Side-chain swaps in a minibinder against a LysR substrate-binding domain

This site on a LysR substrate-binding domain-containing protein from Arthrobacter posed a problem of mixed chemistry. A binder had to cover a helix bearing small nonpolar side chains while also accommodating the acidic groups, polar side chains and exposed backbone around it.

The target sequence was: MNSAEQAVSRYLQDPHATVRIAAFNSAGLTYFGPLLQALAGEGCPRLICHDRDVGQDDFPALTADYDLVIAHRLEHSSPWPESVTALPLVREPLDVAMSDRHRLANAPSVGVTDLIEEQWVSVQDGFPLVPALQAIAVHAGQSLNVTHRINEFCIAAAIVSAGPAIALMPRHTAFSPPGSGIVLKSIDDLPLARRVDILCRPEALHRTAVQHVVSTLQGTVIHTEPQRRILC

The starting 77-residue minibinder was: MRELRRQLKSAYKEVKRELKKVKKKGNSKKNKFRAKQLRYIIKELARYLKNLDKGVSKSAVEYLIRLAKRVIKKIRR

Computed backbone of the complex, before any changes:
């Protein structure tokens, strides 16, 4: 093995290499802390975390600057381009968030027709919730009443808890903690979900340190995912 | 951008053809609702087509096209 091949092997096999990871805000909130704790030991890569809240179309380009990108898209949207490697991480249903004083708060679930006259919180163009609200409008055959445009789920939660506006939120993320004044309702006749995937350049997975972070992240998701309710 | 515009125009024409078929089937509650859905989709496809050069989300456009095709498939059953 010549000296160039030895240098490449050392680079690929370095267990302590720096791995740069970017994530959208709610993924960073959920996964960065547990991931860093799991990688604190000897023999672990040095992880550098960034939050990058971009539209769906912009996540693949981040792989030029980061070894790993935690990205999201609406289920049934176009797949990620073939120029990146995409590894599934989690599928998360989207529910309707509403005040616990909302007229539908005590219903076990809702249908699209229950929602068409409501005030809606939406997001900016390019974010996955725009297509999700579009799906509701298409199913209903009419426009929804969008009164607020908020990209941050925590801000949307504050608006929703005040009533009367409603929003779509990921079921399993902690945007509606106990005591928040918010309840989540599934939409029976239009199941919506987002997919959370790890994106990287294809060659990034040749690095032992990158593989270690991916495996650890996949294990972190298993331990941090809410248990699926049997009655759901 | 040229490919996305072509896809939008194709979807627009397909939804318009389906609306004509639904209108010929009469004025049942089912057909009125189907026509309402198709008219909404046509309006949204036209809006995206008009604004395509103004930086609309590619993924949002593609998703609307997929929704349109799913509605047509359901109607044809």
């Amino acid at each position: 093995m010549n000296s160039a091949e030895q240098a490449v092997s050392r680079y690929l096999q370095d267990p302590h290499a720096t791995v740069r990871i970017a994530a959208f805000n709610s993924a960073g909130l959920t996964y960065f802390g547990p991931l860093l704790q799991a990688l604190a030991g000897e023999g672990c890569p040095r992880l550098i975390c960034h939050d990058r809240d971009v539209g769906q179309d912009d996540f693949p380009a981040l792989t030029a600057d980061y070894d790993l990108v935690i990205a999201h898209r609406l289920e049934h949207s176009s797949p990620w381009p073939e120029s990146v490697t995409a590894l599934p991480l989690v599928r998360e249903p989207l529910d309707v968030a509403m005040s616990d004083r909302h007229r539908l708060a005590n219903a076990p679930s809702v249908g699209v027709t229950d929602l068409i006259e409501e005030q809606w919180v939406s997001v900016q163009d390019g974010f996955p919730l725009v297509p999700a609200l579009q799906a509701i409008a298409v199913h209903a055959g009419q426009s929804l009443n969008v009164t607020h445009r908020i990209n941050e789920f925590c801000i949307a939660a504050a608006i929703v808890s005040a009533g009367p506006a409603i929003a779509l939120m990921p079921r399993h993320t902690a945007f509606s903690p106990p005591g928040s004044g918010i309840v989540l309702k599934s939409i029976d006749d239009l199941p919506l979900a987002r997919r959370v995937d790890i994106l990287c350049r294809p060659e990034a997975l040749h690095r032992t340190a990158v593989q270690h972070v991916v495996s650890t992240l996949q294990g972190t998701v298993i331990h941090t995912e809410p248990q699926r309710r049997i009655l759901c | 951008m040229r490919e996305l515009r072509r896809q939008l125009k194709s979807a627009y024409k397909e939804v318009k053809r389906e609306l004509k078929k639904v209108k010929k089937k009469g004025n049942s509650k089912k057909n009125k609702f189907r026509a309402k859905q198709l008219r909404y989709i046509i309006k949204e496809l036209a809006r995206y087509l008009k604004n395509l050069d103004k930086g609309v989300s590619k993924s949002a456009v593609e998703y609307l096209i997929r929704l349109a095709k799913r509605v047509i498939k359901k109607i044809r059953r």

All structures and effects on binding were computed with a model, and none was measured.

Initially, binder helix 2 lay along target residues Q134 to S143. Binder helix 3 placed Y63 against target L74, H76, S77, P131 and A135, and L67 against target Q134, A135 and V138. Each round altered the parent sequence, meaning the best binder so far, and was judged against it.

Round 1 combined Q37->H in helix 2 with E62->T in helix 3, and the variant was predicted to bind far more weakly. Binder Q37 had hydrogen-bonded to the backbone of target V138 and H139, and binder E62 to target S78. The replacements may have failed to reach these partners, but the variant could not be placed reliably. Neither swap was kept.

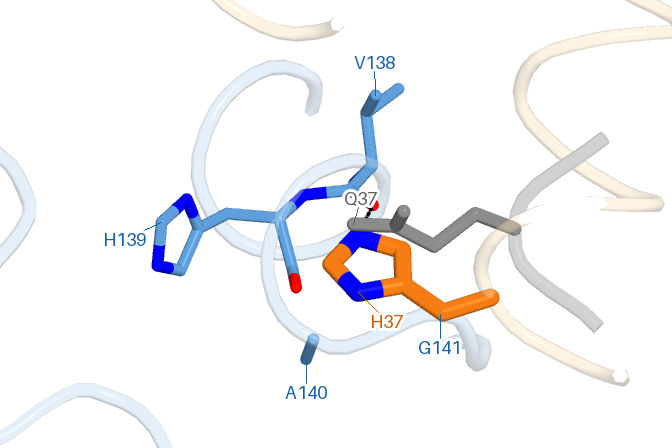
Q37->H near target V138, H139, A140 and G141, with the old side chain gray, the new one orange and target residues blue. Only one of the repeated predictions is pictured each time, with dashes for its possible hydrogen bonds; the text follows the consensus of the predictions, so the two can differ.

In round 2, A60->E in helix 3 was computed to be strongly favorable. Alanine had only grazed target P131 and Q134, whereas glutamate hydrogen-bonded to the backbone of target G126 and rested against V130. Binder R66 also gained contact with target S77. The added reach apparently outweighed any repulsion from nearby target D125, and E60 entered the parent sequence.

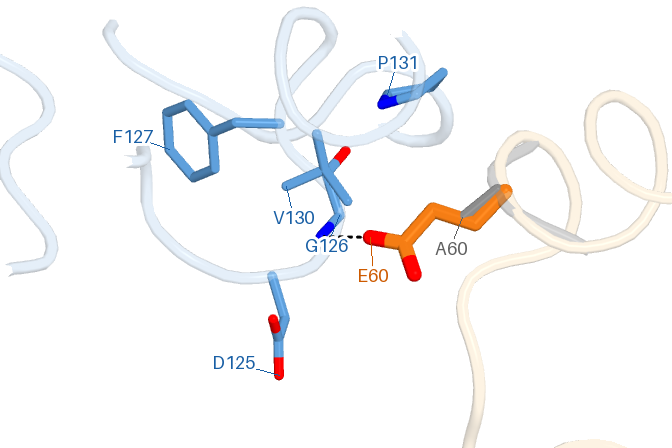
A60->E near target D125, G126, F127, V130 and P131.

Round 3 introduced K20->R in helix 1 and K74->E in helix 3, leaving predicted binding about the same. Neither position engaged the target consistently before or after, which probably explained why even a charge reversal mattered little. The parent sequence stood.

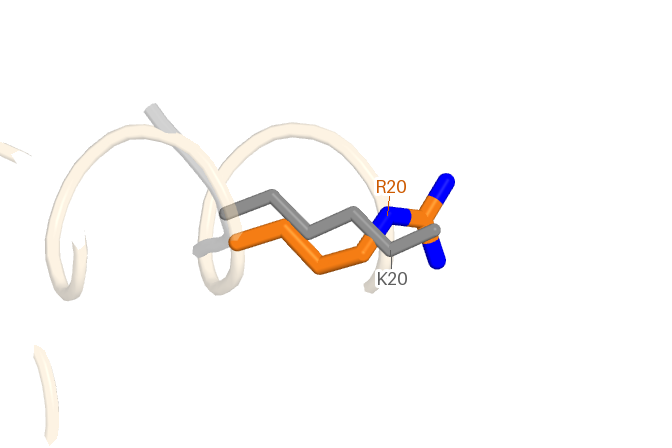
K20->R, with no target residue close enough to draw.

Q37->F in helix 2 and L64->F in helix 3, paired in round 4, were predicted to be severely damaging and were discarded. No dependable bound arrangement emerged. A phenyl ring cannot reproduce glutamine's hydrogen bonds to the target backbone, and might also crowd target Q134 where leucine had fitted, but the two effects were not separated.

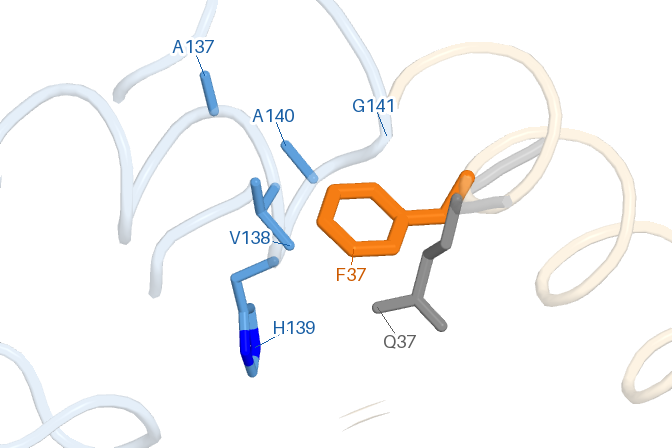
Q37->F laid onto the earlier design's pose, near target A137 to G141.

Round 5 made K58->Y and R66->N in helix 3, a pair computed to be unfavorable and not retained. Binder position 58 kept its hydrogen bond to target D57, made through the binder's main chain. The shorter N66 lost arginine's contact with target S77, and binder Y63 left target A135, suggesting that reduced packing contributed.

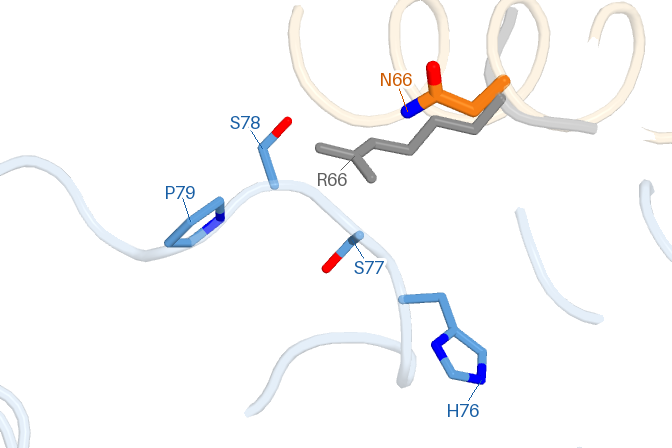
R66->N near target H76, S77, S78 and P79.

With F33->L in helix 2 and V71->M in helix 3, the round 6 variant was predicted to bind more tightly. Binder F33 had rested on target A140, while L33 only brushed H139 and A140. Binder position 71 stayed in marginal contact with target V138. Elsewhere, binder R70 met target H76, and binder Q37 lost its bond to target V138. These contacts did not clearly explain the gain. Both swaps were carried forward.

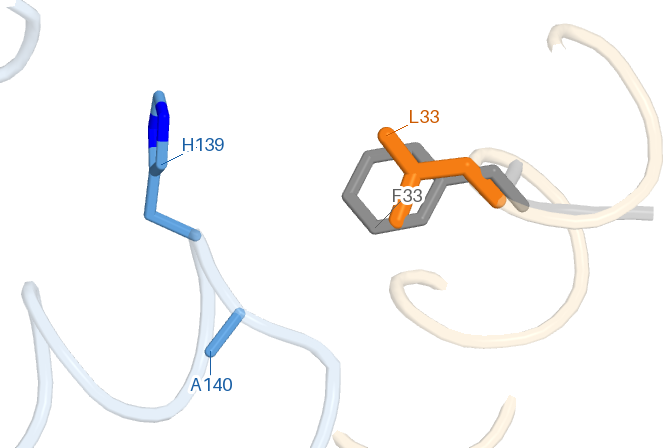
F33->L near target H139 and A140.

Round 7 paired R47->N in helix 2 with E60->Y in helix 3 and was predicted to be damaging. Binder position 47 had no lasting target contact in either form. Y60 lay against target V130 and P131 but lacked the bond to G126, and binder L64 parted from target Q134. The missing hydrogen bond was a plausible cause, though not an isolated one. Both swaps were dropped.

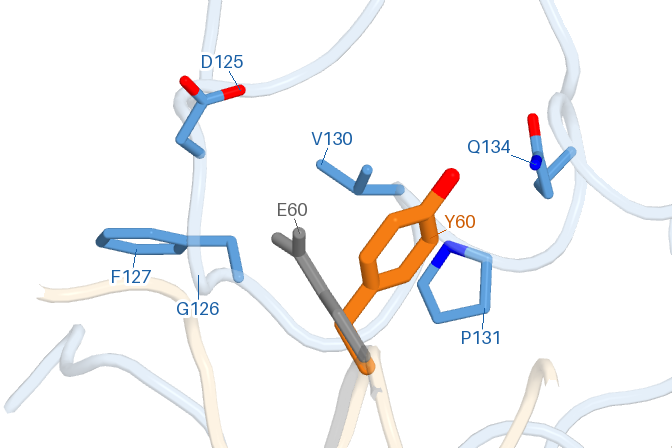
E60->Y near target D125, G126, V130, P131 and Q134.

In round 8, Q37->R and the loop swap S57->Y were predicted to be tolerated, without gain. R37 preserved the bond to the backbone of target H139 and added hydrogen bonding and packing with that residue. Y57 traded serine's bond to target D57 for contact with target D125 and G126, while binder R66 settled against target S78. The parent sequence remained unchanged.

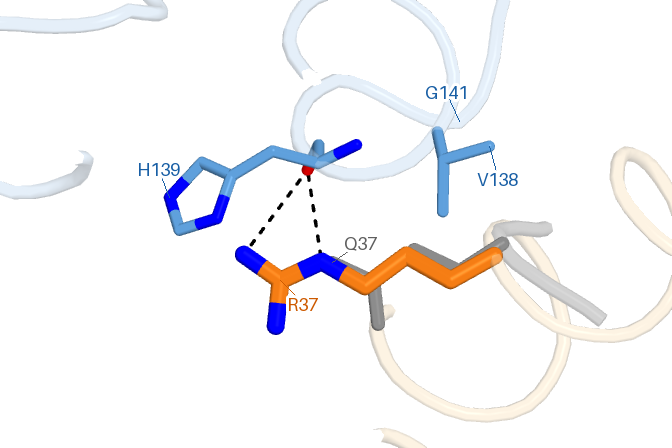
Q37->R near target V138, H139 and G141.

Round 9 tested Q37->R alone, which was computed to be neutral and was not adopted. Arginine again made its extra contacts with target H139. The bond to the target backbone, which both glutamine and arginine could donate, seemed sufficient here.

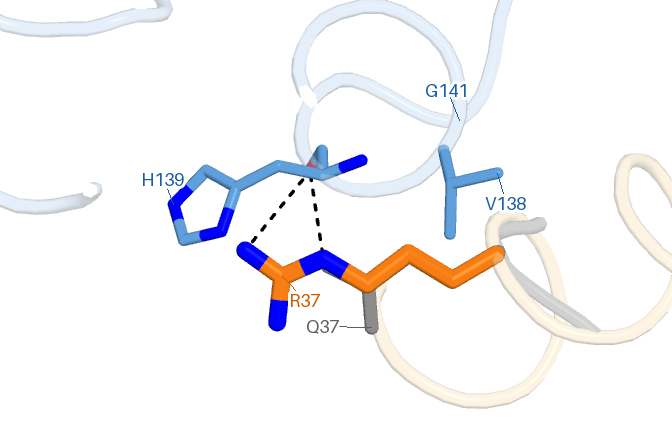
Q37->R as a single swap, beside target V138, H139 and G141.

Round 10 joined S57->Y to R66->Y in helix 3, a combination predicted to be advantageous. Y57 again covered target D125 and G126, and Y66 lay against target H76 in place of arginine's contacts with S77 and S78. Binder Q37 gained contact with target G141, while binder Y63, L64 and R70 lost target A135, Q134 and H76, respectively. Since Y57 had brought no evident gain earlier, aromatic packing against histidine was the likelier contributor, although the tyrosines may have acted together. Both entered the parent sequence.

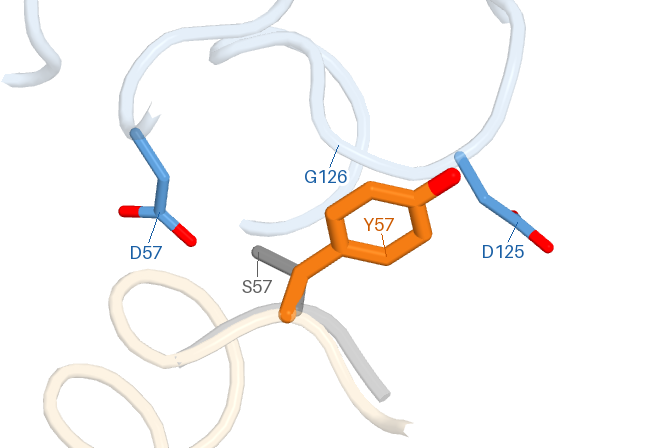
S57->Y near target D57, D125 and G126.

The round 11 swap, K36->R in helix 2, made little difference to predicted binding and was set aside. Both side chains lay against target G141, but arginine bonded to the backbone of target A140 instead of to Q142, apparently an even exchange.

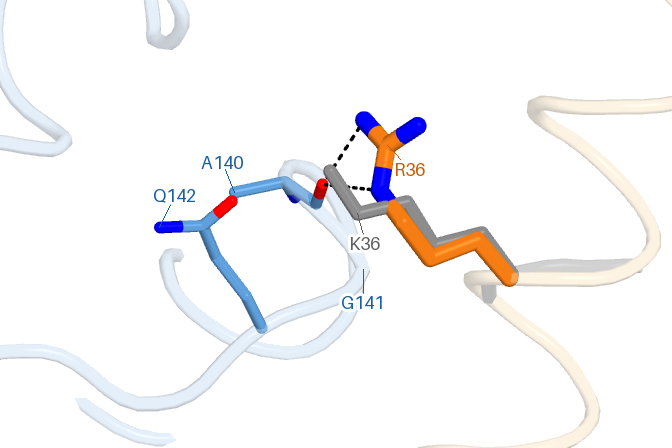
K36->R near target A140, G141 and Q142.

Round 12 brought K58->Y and E60->R together, giving a variant predicted to bind more weakly. Y58 kept the main-chain bond to target D57 and added packing there. R60 formed a salt bridge with target D125 and still touched V130, but the bond to G126 disappeared, as did binder Q37's contact with target G141. Charge pairing may have been a poor substitute for that bond, although Y58 had now appeared in two unfavorable pairs and could have shared the blame. Neither was kept.

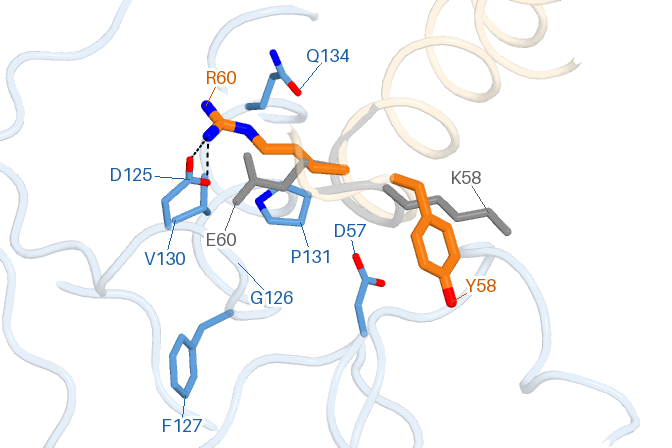
E60->R and K58->Y near target D57, D125, G126 and V130.

In round 13, E60->Q was predicted to be tolerated but no better, so E60 stayed. Glutamine retained the bond to the backbone of target G126 and lay against V130 and P131. Removing the negative charge near target D125 brought no evident benefit, suggesting that length and hydrogen bonding mattered more than charge.

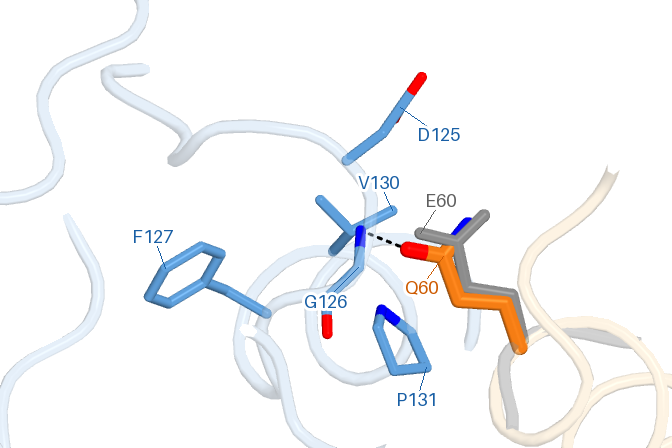
E60->Q near target D125, G126, V130 and P131.

Y66->D, in round 14, was computed to be unfavorable and was rejected. The short carboxylate side chain scarcely reached target H76, where the tyrosine ring had rested. This single swap supported the inference that a broad packing surface was useful here.

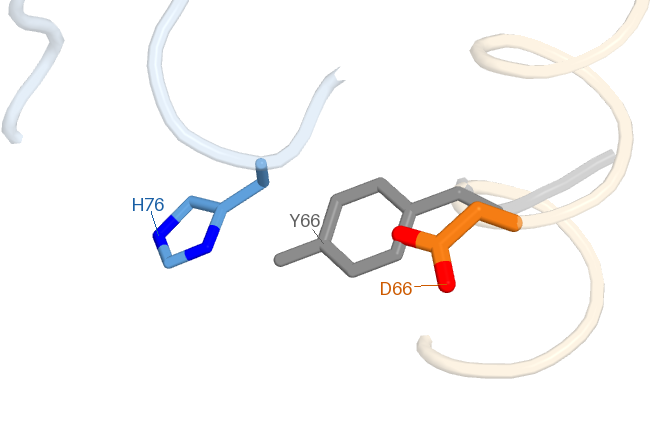
Y66->D beside target H76.

Round 15 made Y57->W in the binder loop, with essentially unchanged predicted binding. Tryptophan kept contact with target D125 and G126 and extended to target G55, D57 and D58. Stripping water from these acidic groups may have offset the wider coverage. Tyrosine was retained.

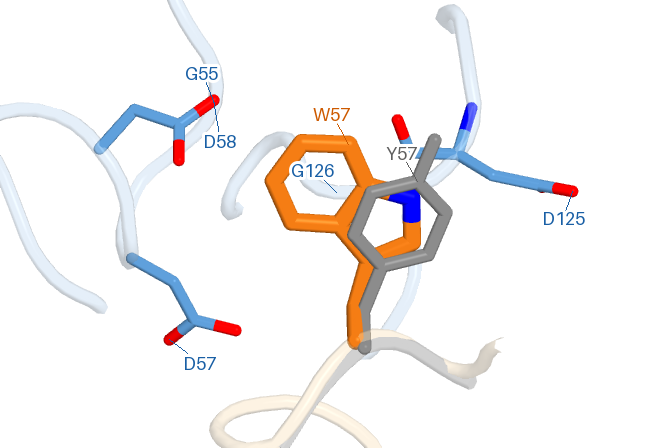
Y57->W near target G55, D57, D58, D125 and G126.

In round 16, E44->R in helix 2 was computed to be neutral and was not carried forward. Glutamate had hydrogen-bonded to target Q134, which arginine only skimmed, so that bond probably contributed little.

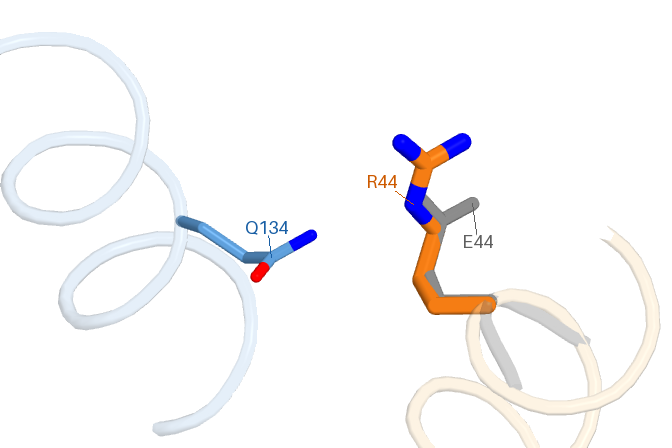
E44->R beside target Q134.

The best design overall came from round 10 and carried F33->L, S57->Y, A60->E, R66->Y and V71->M. It was predicted to bind far more tightly than the starting design, with a confidently modelled interface.

Its sequence was: MRELRRQLKSAYKEVKRELKKVKKKGNSKKNKLRAKQLRYIIKELARYLKNLDKGVYKSEVEYLIYLAKRMIKKIRR

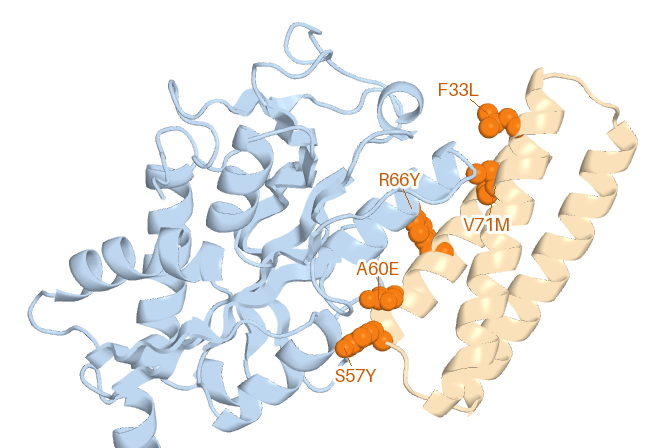
The final complex, with the target pale blue, the binder pale orange and side chains that differ from the start as orange spheres.

Overall, the predictions favored a binder that combined packing with hydrogen bonds to exposed target backbone. Binder position 60 suited glutamate or glutamine reaching target G126, position 37 suited glutamine or arginine reaching target H139, and position 66 suited tyrosine against target H76. Binder Y40, I41, Y63 and L67 covered the target helix and neighboring loops, and binder S59 bonded to target D57, although these positions were never varied. Binder positions 36, 44 and 57 accepted the alternatives tried, while L33 and M71 were favored as a pair. The predictions argued against alanine at 60 and aspartate at 66. Less certainly, because the swaps came in pairs, they disfavored histidine or phenylalanine at 37, tyrosine at 58, tyrosine or arginine at 60, threonine at 62, phenylalanine at 64 and asparagine at 66.